User: What surface of the target does this binder cover?

Reply: The target is a tail assembly chaperone, and the binder, a 63-residue helical minibinder, covers a stretch of strands and loops where exposed hydrophobic side chains mingle with positively charged ones. All structures and binding effects here are computed, not measured.

User: Here are the sequences.

Target: MALLSKDQINSADDRKWEDVDVPEWHGEVRLLGLTGTERDAYEASFILLGPKGNPIGRNLKDIRAKLLVKCLVDENFERIYTDAETKDVGKKSGAVIDRLYDKAKALSGISEDAAAAKAGNSERGQNEGSTSDSPPTSD

Starting binder: SDRELYLEEFEKMYEILKKEYSNEEIIDILEFLVEKAEKDEDEDGLYYYVLKNFYEEVRRILQ

Folding the sequences together gives this model.
Amino acid sequence: MALLSKDQINSADDRKWEDVDVPEWHGEVRLLGLTGTERDAYEASFILLGPKGNPIGRNLKDIRAKLLVKCLVDENFERIYTDAETKDVGKKSGAVIDRLYDKAKALSGISEDAAAAKAGNSERGQNEGSTSDSPPTSD
Amino acid sequence: SDRELYLEEFEKMYEILKKEYSNEEIIDILEFLVEKAEKDEDEDGLYYYVLKNFYEEVRRILQ
């Protein structure tokens, strides 16, 4: 068995996504897992640095909504919220936000440990039968 | 709750700060964080409220 080439890696469709029923909103939403770069940026965005440049803590404000604005996409896999609209998502039901957040974390491969831990175990498993598409636009 | 989550994180931050900074520096750092949070808050303001109360408690203890 040969190792993957660069071209095979670059063309592989490896992003997970899921359409999630939201009865409270009378419809479905689509969640697209973050890329590795997006996940790293998301997690790094919480770090507070002290005057010496060392980590002193984390800003956990709106961590759930901050993830969801990056993961909520339309039928063309384009984001439907911008980062500036995080507060709009944060105003929705906390129970719905928690459910979607847990799914978005699982799709993005984000660890459940640390102070942000929740009972956010997605029981959806691996989406073995789900459709998996590349984002339609990636410039 | 989000209130508990924020407070737990602030307590961890304070333990780190105590190891590395003087009391006066700790107060200045927390004051800066409160000011930044105030500029970033919307009308709900829970993060700002919890952080501001935490800052005021720490200032009272350290002064």

How do they meet?

Reply: The binder's first helix runs along target Leu60, Arg58 and Ile56, with Glu20 and Tyr21 reaching the target loop from Pro51 to Asn54. Its second helix touches target Leu48 and Pro51, and Tyr47 in its third meets target Asn59 and Lys61. Each variant is compared with the current lead, initially this design.

User: Would L5M/L17M/E41M likely compromise the binder's hold?

Reply: Unlikely; the predicted hold tightens, and this becomes the current lead. Binder Met5 and Met17 pack on target Leu60 and Ile56 as the leucines did, while Met41 gives up the glutamate's contact with Lys61. Binder Met13 also gains target Gly57. Flexible methionines may fit this surface better, but no single swap can take the credit.

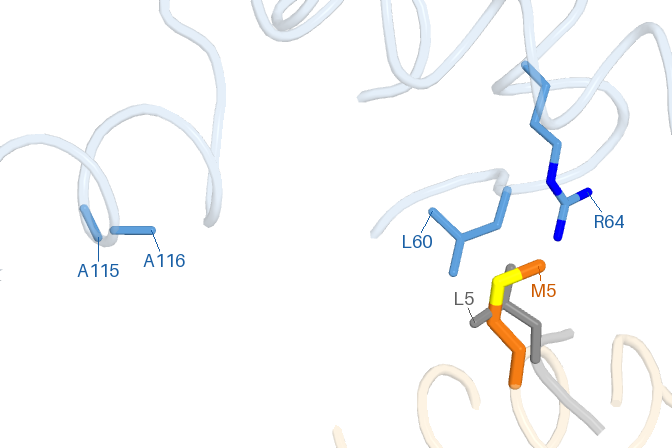
L5M beside target Leu60, Arg64, Ala115 and Ala116, with the old side chain gray, the new one orange and target residues blue. In every panel, a dashed line is a polar contact in that particular model; a bond that most other predictions lack is treated as absent in the text.

User: How would you classify I29A/D40E for affinity: enhancing, neutral or detrimental?

Reply: Strongly detrimental, as predicted. Binder Ala29 still touches target Pro51, but offers much less hydrophobic surface than isoleucine. Glu40 loses the aspartate's faint contacts with target Lys61 and Lys87, although binder Asp42 picks up Lys87. Thinner packing in the second helix is a plausible cause.

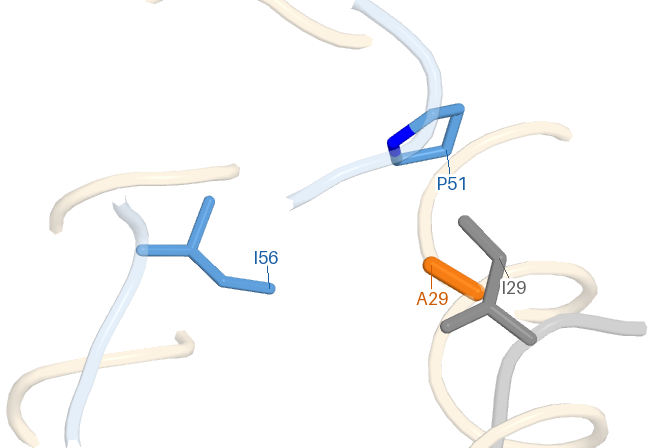
I29A with target Pro51 and Ile56.

User: Is L33M/Y47F harmful or helpful to the complex?

Reply: Very harmful in the prediction, which cannot place the binder reliably. In the lead, binder Leu33 rests on target Leu48, and Tyr47 hydrogen-bonds to Asn59 while packing against it and Lys61. Phenylalanine lacks the hydroxyl, which may matter, though methionine could also disturb the fit.

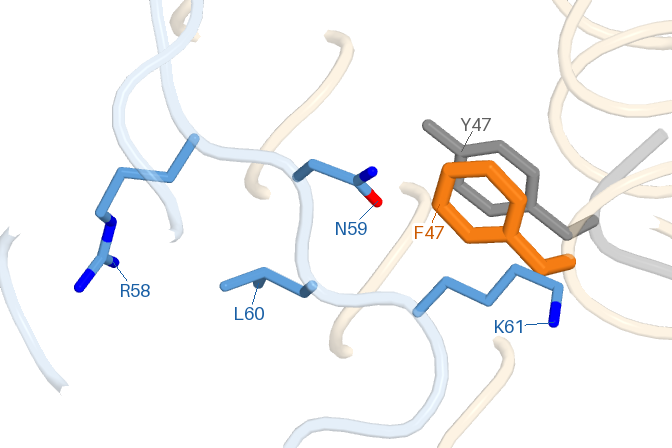
Y47F with target Arg58, Asn59, Leu60 and Lys61.

User: Would E9I/L33I/E43G loosen the hold?

Reply: Yes, probably severely; no dependable binding position emerges. Binder Glu9 forms a salt bridge with target Arg58, hydrogen-bonds to its backbone and packs on Leu60. Isoleucine cannot supply those polar interactions. The variant also reshapes the side chain facing target Leu48 and puts a flexible glycine in a binder loop that only grazes Lys91.

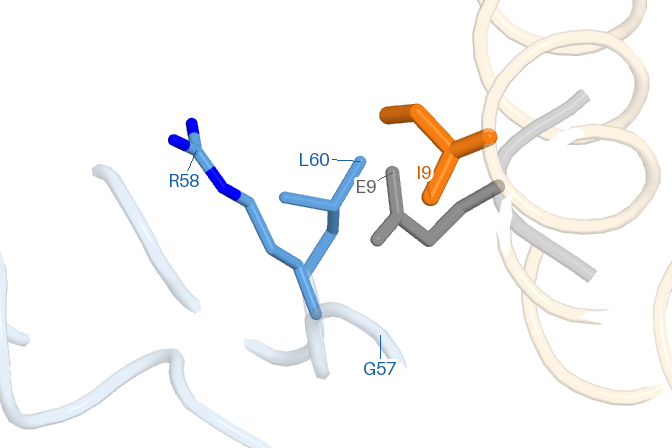
E9I with target Gly57, Arg58 and Leu60.

User: Where does I16V/D40K fall: enhancing, neutral or detrimental?

Reply: Predicted to be highly detrimental, with the binder's placement left uncertain. Valine shortens a side chain that packs on target Ile56. Binder Lys40 puts positive charge where aspartate brushed target Lys61 and Lys87, so repulsion is a reasonable suspect.

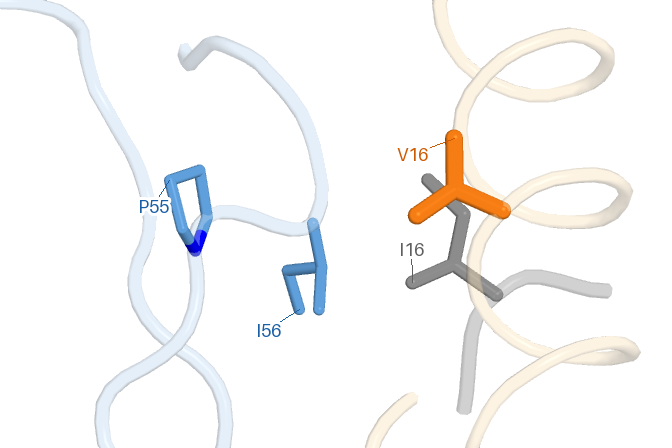
I16V with target Pro55 and Ile56.

User: Does D2W/D40Y/D42W help or harm?

Reply: It is expected to harm greatly, and no convincing complex forms in the model. Binder Asp2 pairs with target Arg64, Asp42 pairs with Lys61, and Asp40 lies near the lysines. Bulky neutral rings probably forfeit that charge matching and may crowd the interface.

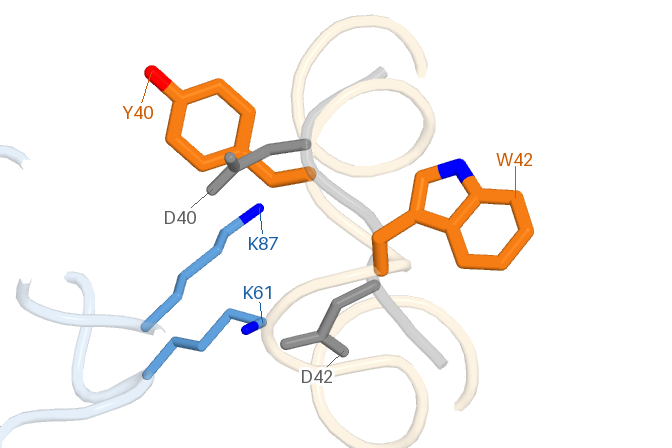
D42W and D40Y laid onto the earlier design's pose, with target Lys61 and Lys87.

User: Is E20Q/Y49K/I61E likely to weaken the grip?

Reply: Unlikely; the predicted grip stays about the same, so the lead stands. Binder Gln20 keeps the hydrogen bond from its backbone to target Lys52 and adds one to Asn54, without evident benefit. Binder positions 49 and 61, in the third helix, make no lasting target contact before or after.

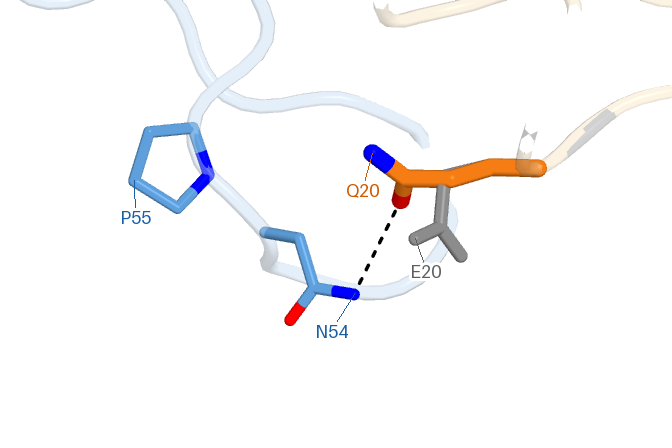
E20Q with target Asn54 and Pro55, the old binder laid onto the new pose.

User: How would you class M5E/Y6F?

Reply: Detrimental to predicted affinity. Binder Glu5 gains a salt bridge with target Arg64 but abandons methionine's packing on Leu60. Phe6 keeps Leu60 and loses the tyrosine's contact with Lys61. The new charge pair apparently cannot make up for the lost packing.

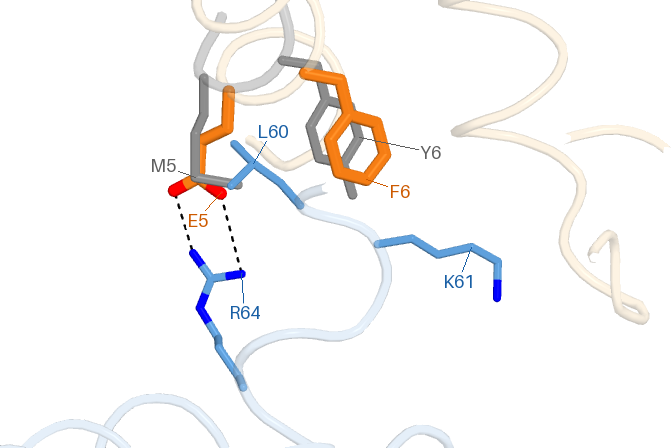
Y6F and M5E with target Leu60, Lys61 and Arg64.

User: Is Y6F/I16T harmful or helpful?

Reply: Helpful, by prediction, and it becomes the current lead. Binder Phe6 packs on both target Leu60 and Lys61, and Thr16 still packs on Ile56, so the contacts don't explain the gain. Since both phenylalanine at 6 and a smaller residue at 16 are tolerated here, Glu5 and Lys40 look like the likelier culprits earlier.

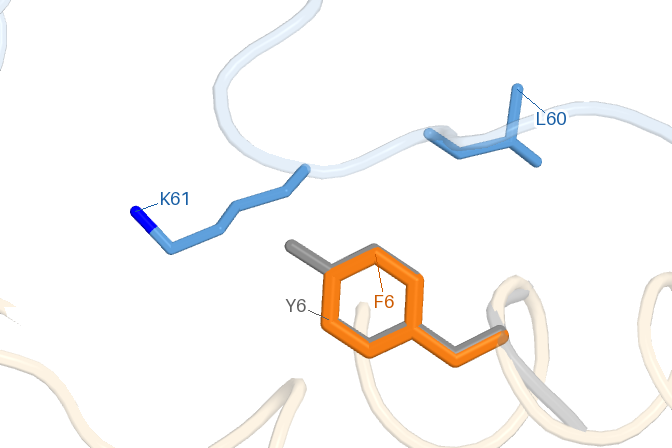
Y6F with target Leu60 and Lys61, the old binder laid onto the new pose.

User: Would F6I/Y47T compromise the hold?

Reply: Yes, likely by a wide margin, with no trustworthy docking predicted. Both swaps remove aromatic rings from around target Lys61. Isoleucine may cover Leu60 less well, and threonine is probably too short to reproduce binder Tyr47's hydrogen bond to Asn59.

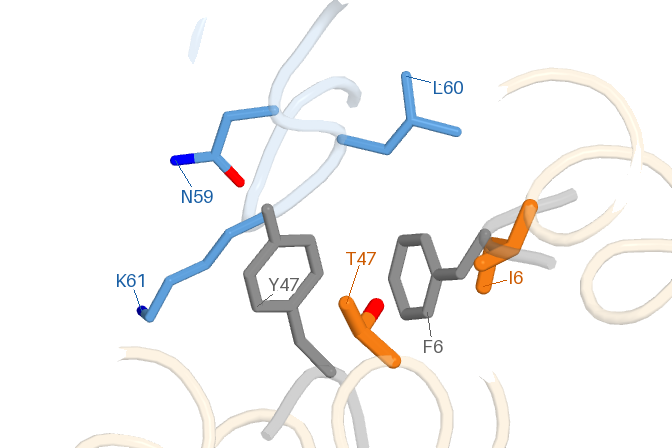
Y47T and F6I with target Asn59, Leu60 and Lys61.

User: Is E8Y/N53D enhancing, neutral or detrimental?

Reply: Enhancing, as modelled, and it takes over as the current lead. Binder Glu8 had no stable target contact, whereas Tyr8 lies against Ala114, Ala115 and Lys118 on a target helix. Binder Met5 gains Ala115, and Ser1 makes backbone-to-backbone hydrogen bonds with Lys118 and Ala119, though Tyr21 loses its bond to the Lys52 backbone. Binder position 53 stays off the interface, so the ring settling on small alanines is the likelier, though unisolated, cause.

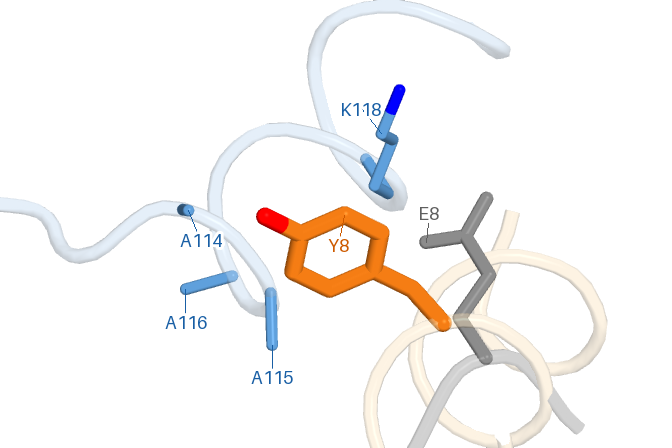
E8Y with target Ala114, Ala115, Ala116 and Lys118.

User: Does E9D/E20D hurt or help the complex?

Reply: It hurts badly in the prediction, and the binder shifts. Its Asp9 retains the salt bridge with target Arg58 and the Leu60 contact, but no longer packs on Arg58 or bonds to its backbone. Asp20 keeps its hydrogen bonds. Binder Tyr21 gains contacts around target Gly50 to Asn54, while Ser1 loses Lys118 and Ala119, and Met5 loses Ala115. Glutamate's extra length at 9 may help set the whole helix in place.

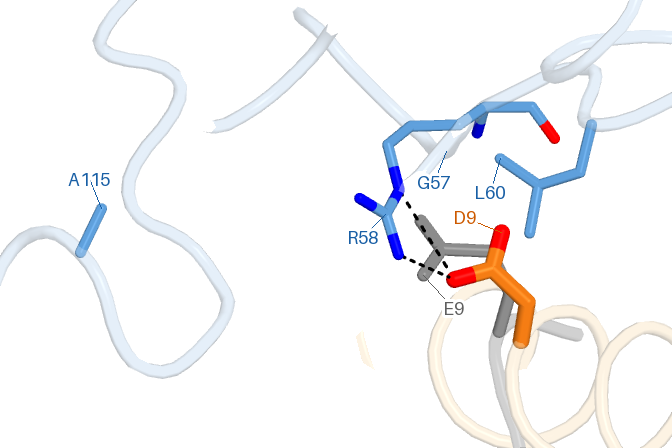
E9D with target Gly57, Arg58, Leu60 and Ala115.

User: Would E20Q/E38K weaken the hold?

Reply: Probably not; the computed hold is about the same, and the lead stays. Binder Gln20 keeps the hydrogen bond to target Asn54 but drops the one to Lys52. Binder position 38, in the second helix, has no persistent target contact with either charge.

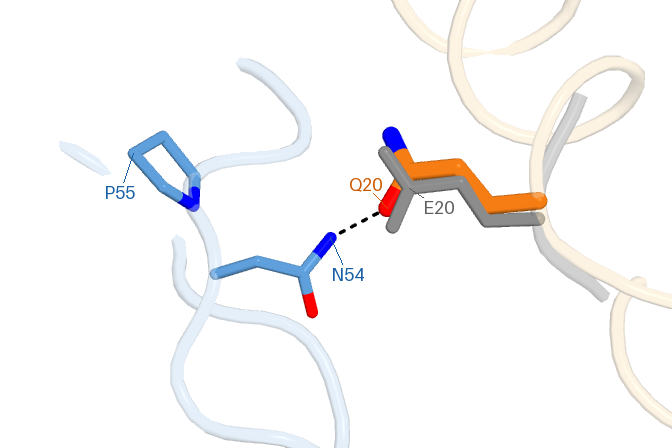
E20Q with target Asn54 and Pro55.

User: How does E20Q/E57K classify?

Reply: Neutral for predicted affinity, so it is not carried forward. This time binder Gln20 keeps its bonds to both target Lys52 and Asn54, and binder position 57 remains clear of the target. Position 20 seems to need no negative charge, since an amide can also hydrogen-bond to Asn54.

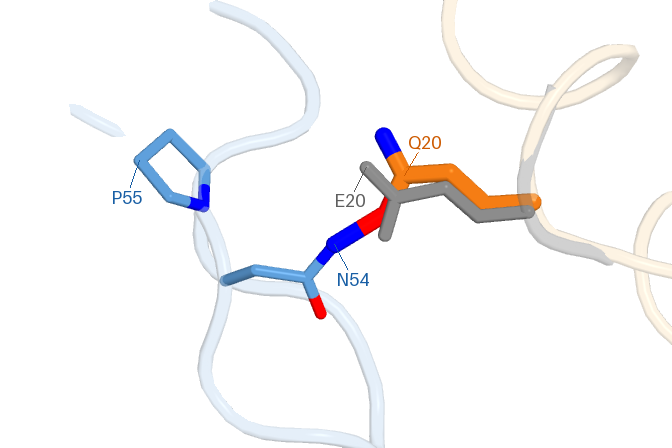
E20Q beside target Asn54 and Pro55.

User: Is S1K/E4D/F6L helpful or harmful?

Reply: Predicted to be very harmful, leaving the binding mode unresolved. In the lead, binder Ser1 bonds through its backbone to target Lys118, Ala119 and Ser122, and Glu4 also bonds to Ser122. Lysine adds positive charge near Lys118, aspartate shortens the reach, and leucine removes the ring on Leu60 and Lys61. Any of these could contribute.

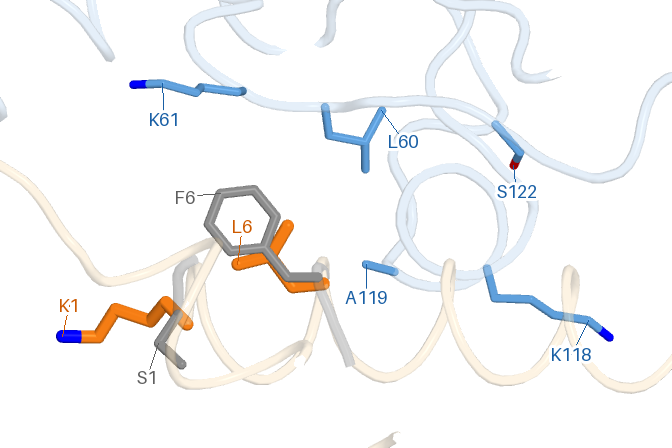
S1K and F6L with target Leu60, Lys61, Lys118, Ala119 and Ser122.

User: Would D2N/Y21F compromise the grip?

Reply: Yes, most likely drastically; the model finds no secure placement. Asparagine removes the charge behind binder Asp2's salt bridge with target Arg64. Phenylalanine could still pack on Pro51 and Lys52, but lacks Tyr21's hydroxyl for bonding to Asn54. These small changes affect polar anchors at opposite ends of the first helix, and their effects cannot be separated.

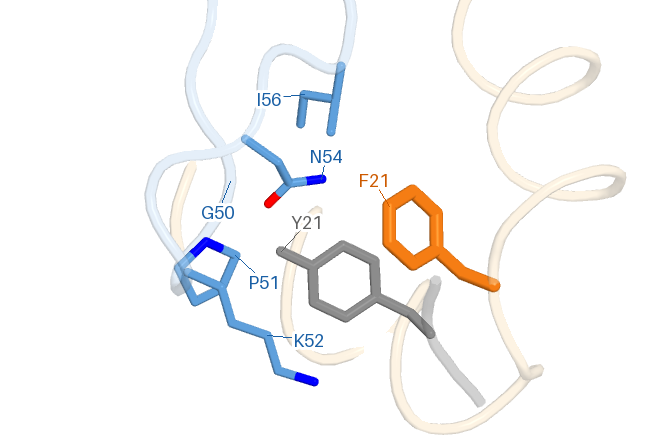
Y21F with target Gly50, Pro51, Lys52, Asn54 and Ile56.

User: Is S1D/D42W enhancing, neutral or detrimental?

Reply: Sharply detrimental, as computed. Binder Asp1 keeps the backbone bond to target Ala119 but loses those to Lys118 and Ser122. Trp42 makes no sustained target contact, giving up the salt bridge with Lys61. Escaping the nearby negative charge of target Asp62 apparently does not compensate.

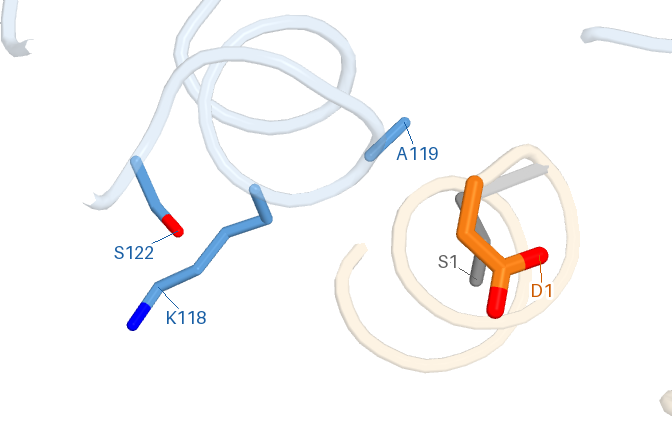
S1D with target Lys118, Ala119 and Ser122.

User: Which design comes out best overall?

Reply: The one carrying L5M/Y6F/E8Y/I16T/L17M/E41M/N53D. It is predicted to bind far better than the start, with a confidently modelled interface.

Final binder: SDREMFLYEFEKMYETMKKEYSNEEIIDILEFLVEKAEKDMDEDGLYYYVLKDFYEEVRRILQ

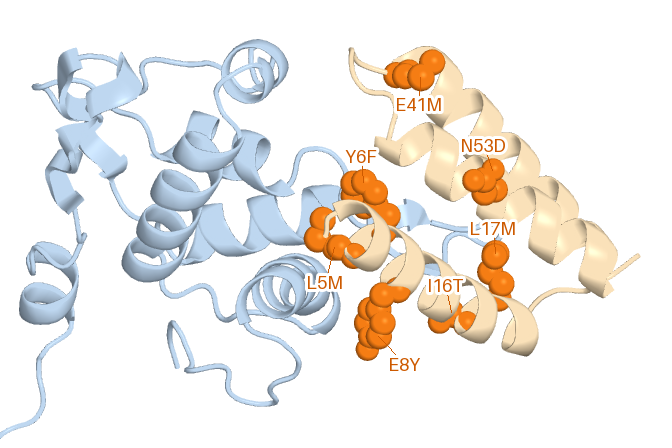
The whole final complex, target pale blue and binder pale orange, with side chains that differ from the start as orange spheres.

User: So what does this target want from a binder?

Reply: The predictions favor a first helix that packs along its length: Met5 and an aromatic residue at 6 on target Leu60, Tyr8 on Ala114 and Ala115, and Met13, Thr16 and Met17 on Ile56. Binder Ile29 and Leu33 add hydrophobic cover for target Pro51 and Leu48.

Around that, they favor acids facing the target's positive charges: Asp2 for Arg64, a full-length Glu9 for Arg58, and Asp42 for Lys61. They also favor tyrosines at binder 21 and 47 to bond with target Asn54 and Asn59, and Ser1 and Glu4 near target Ser122. Binder position 20 accepts glutamate or glutamine.

Because swaps come in groups, individual roles remain inferences. Still, the predictions argue against charge at binder position 5, lysine near the target's lysines, bulky rings replacing the paired aspartates, shortening Glu9 or Ile29, and losing the ring at 6 or the hydroxyls at 21 and 47.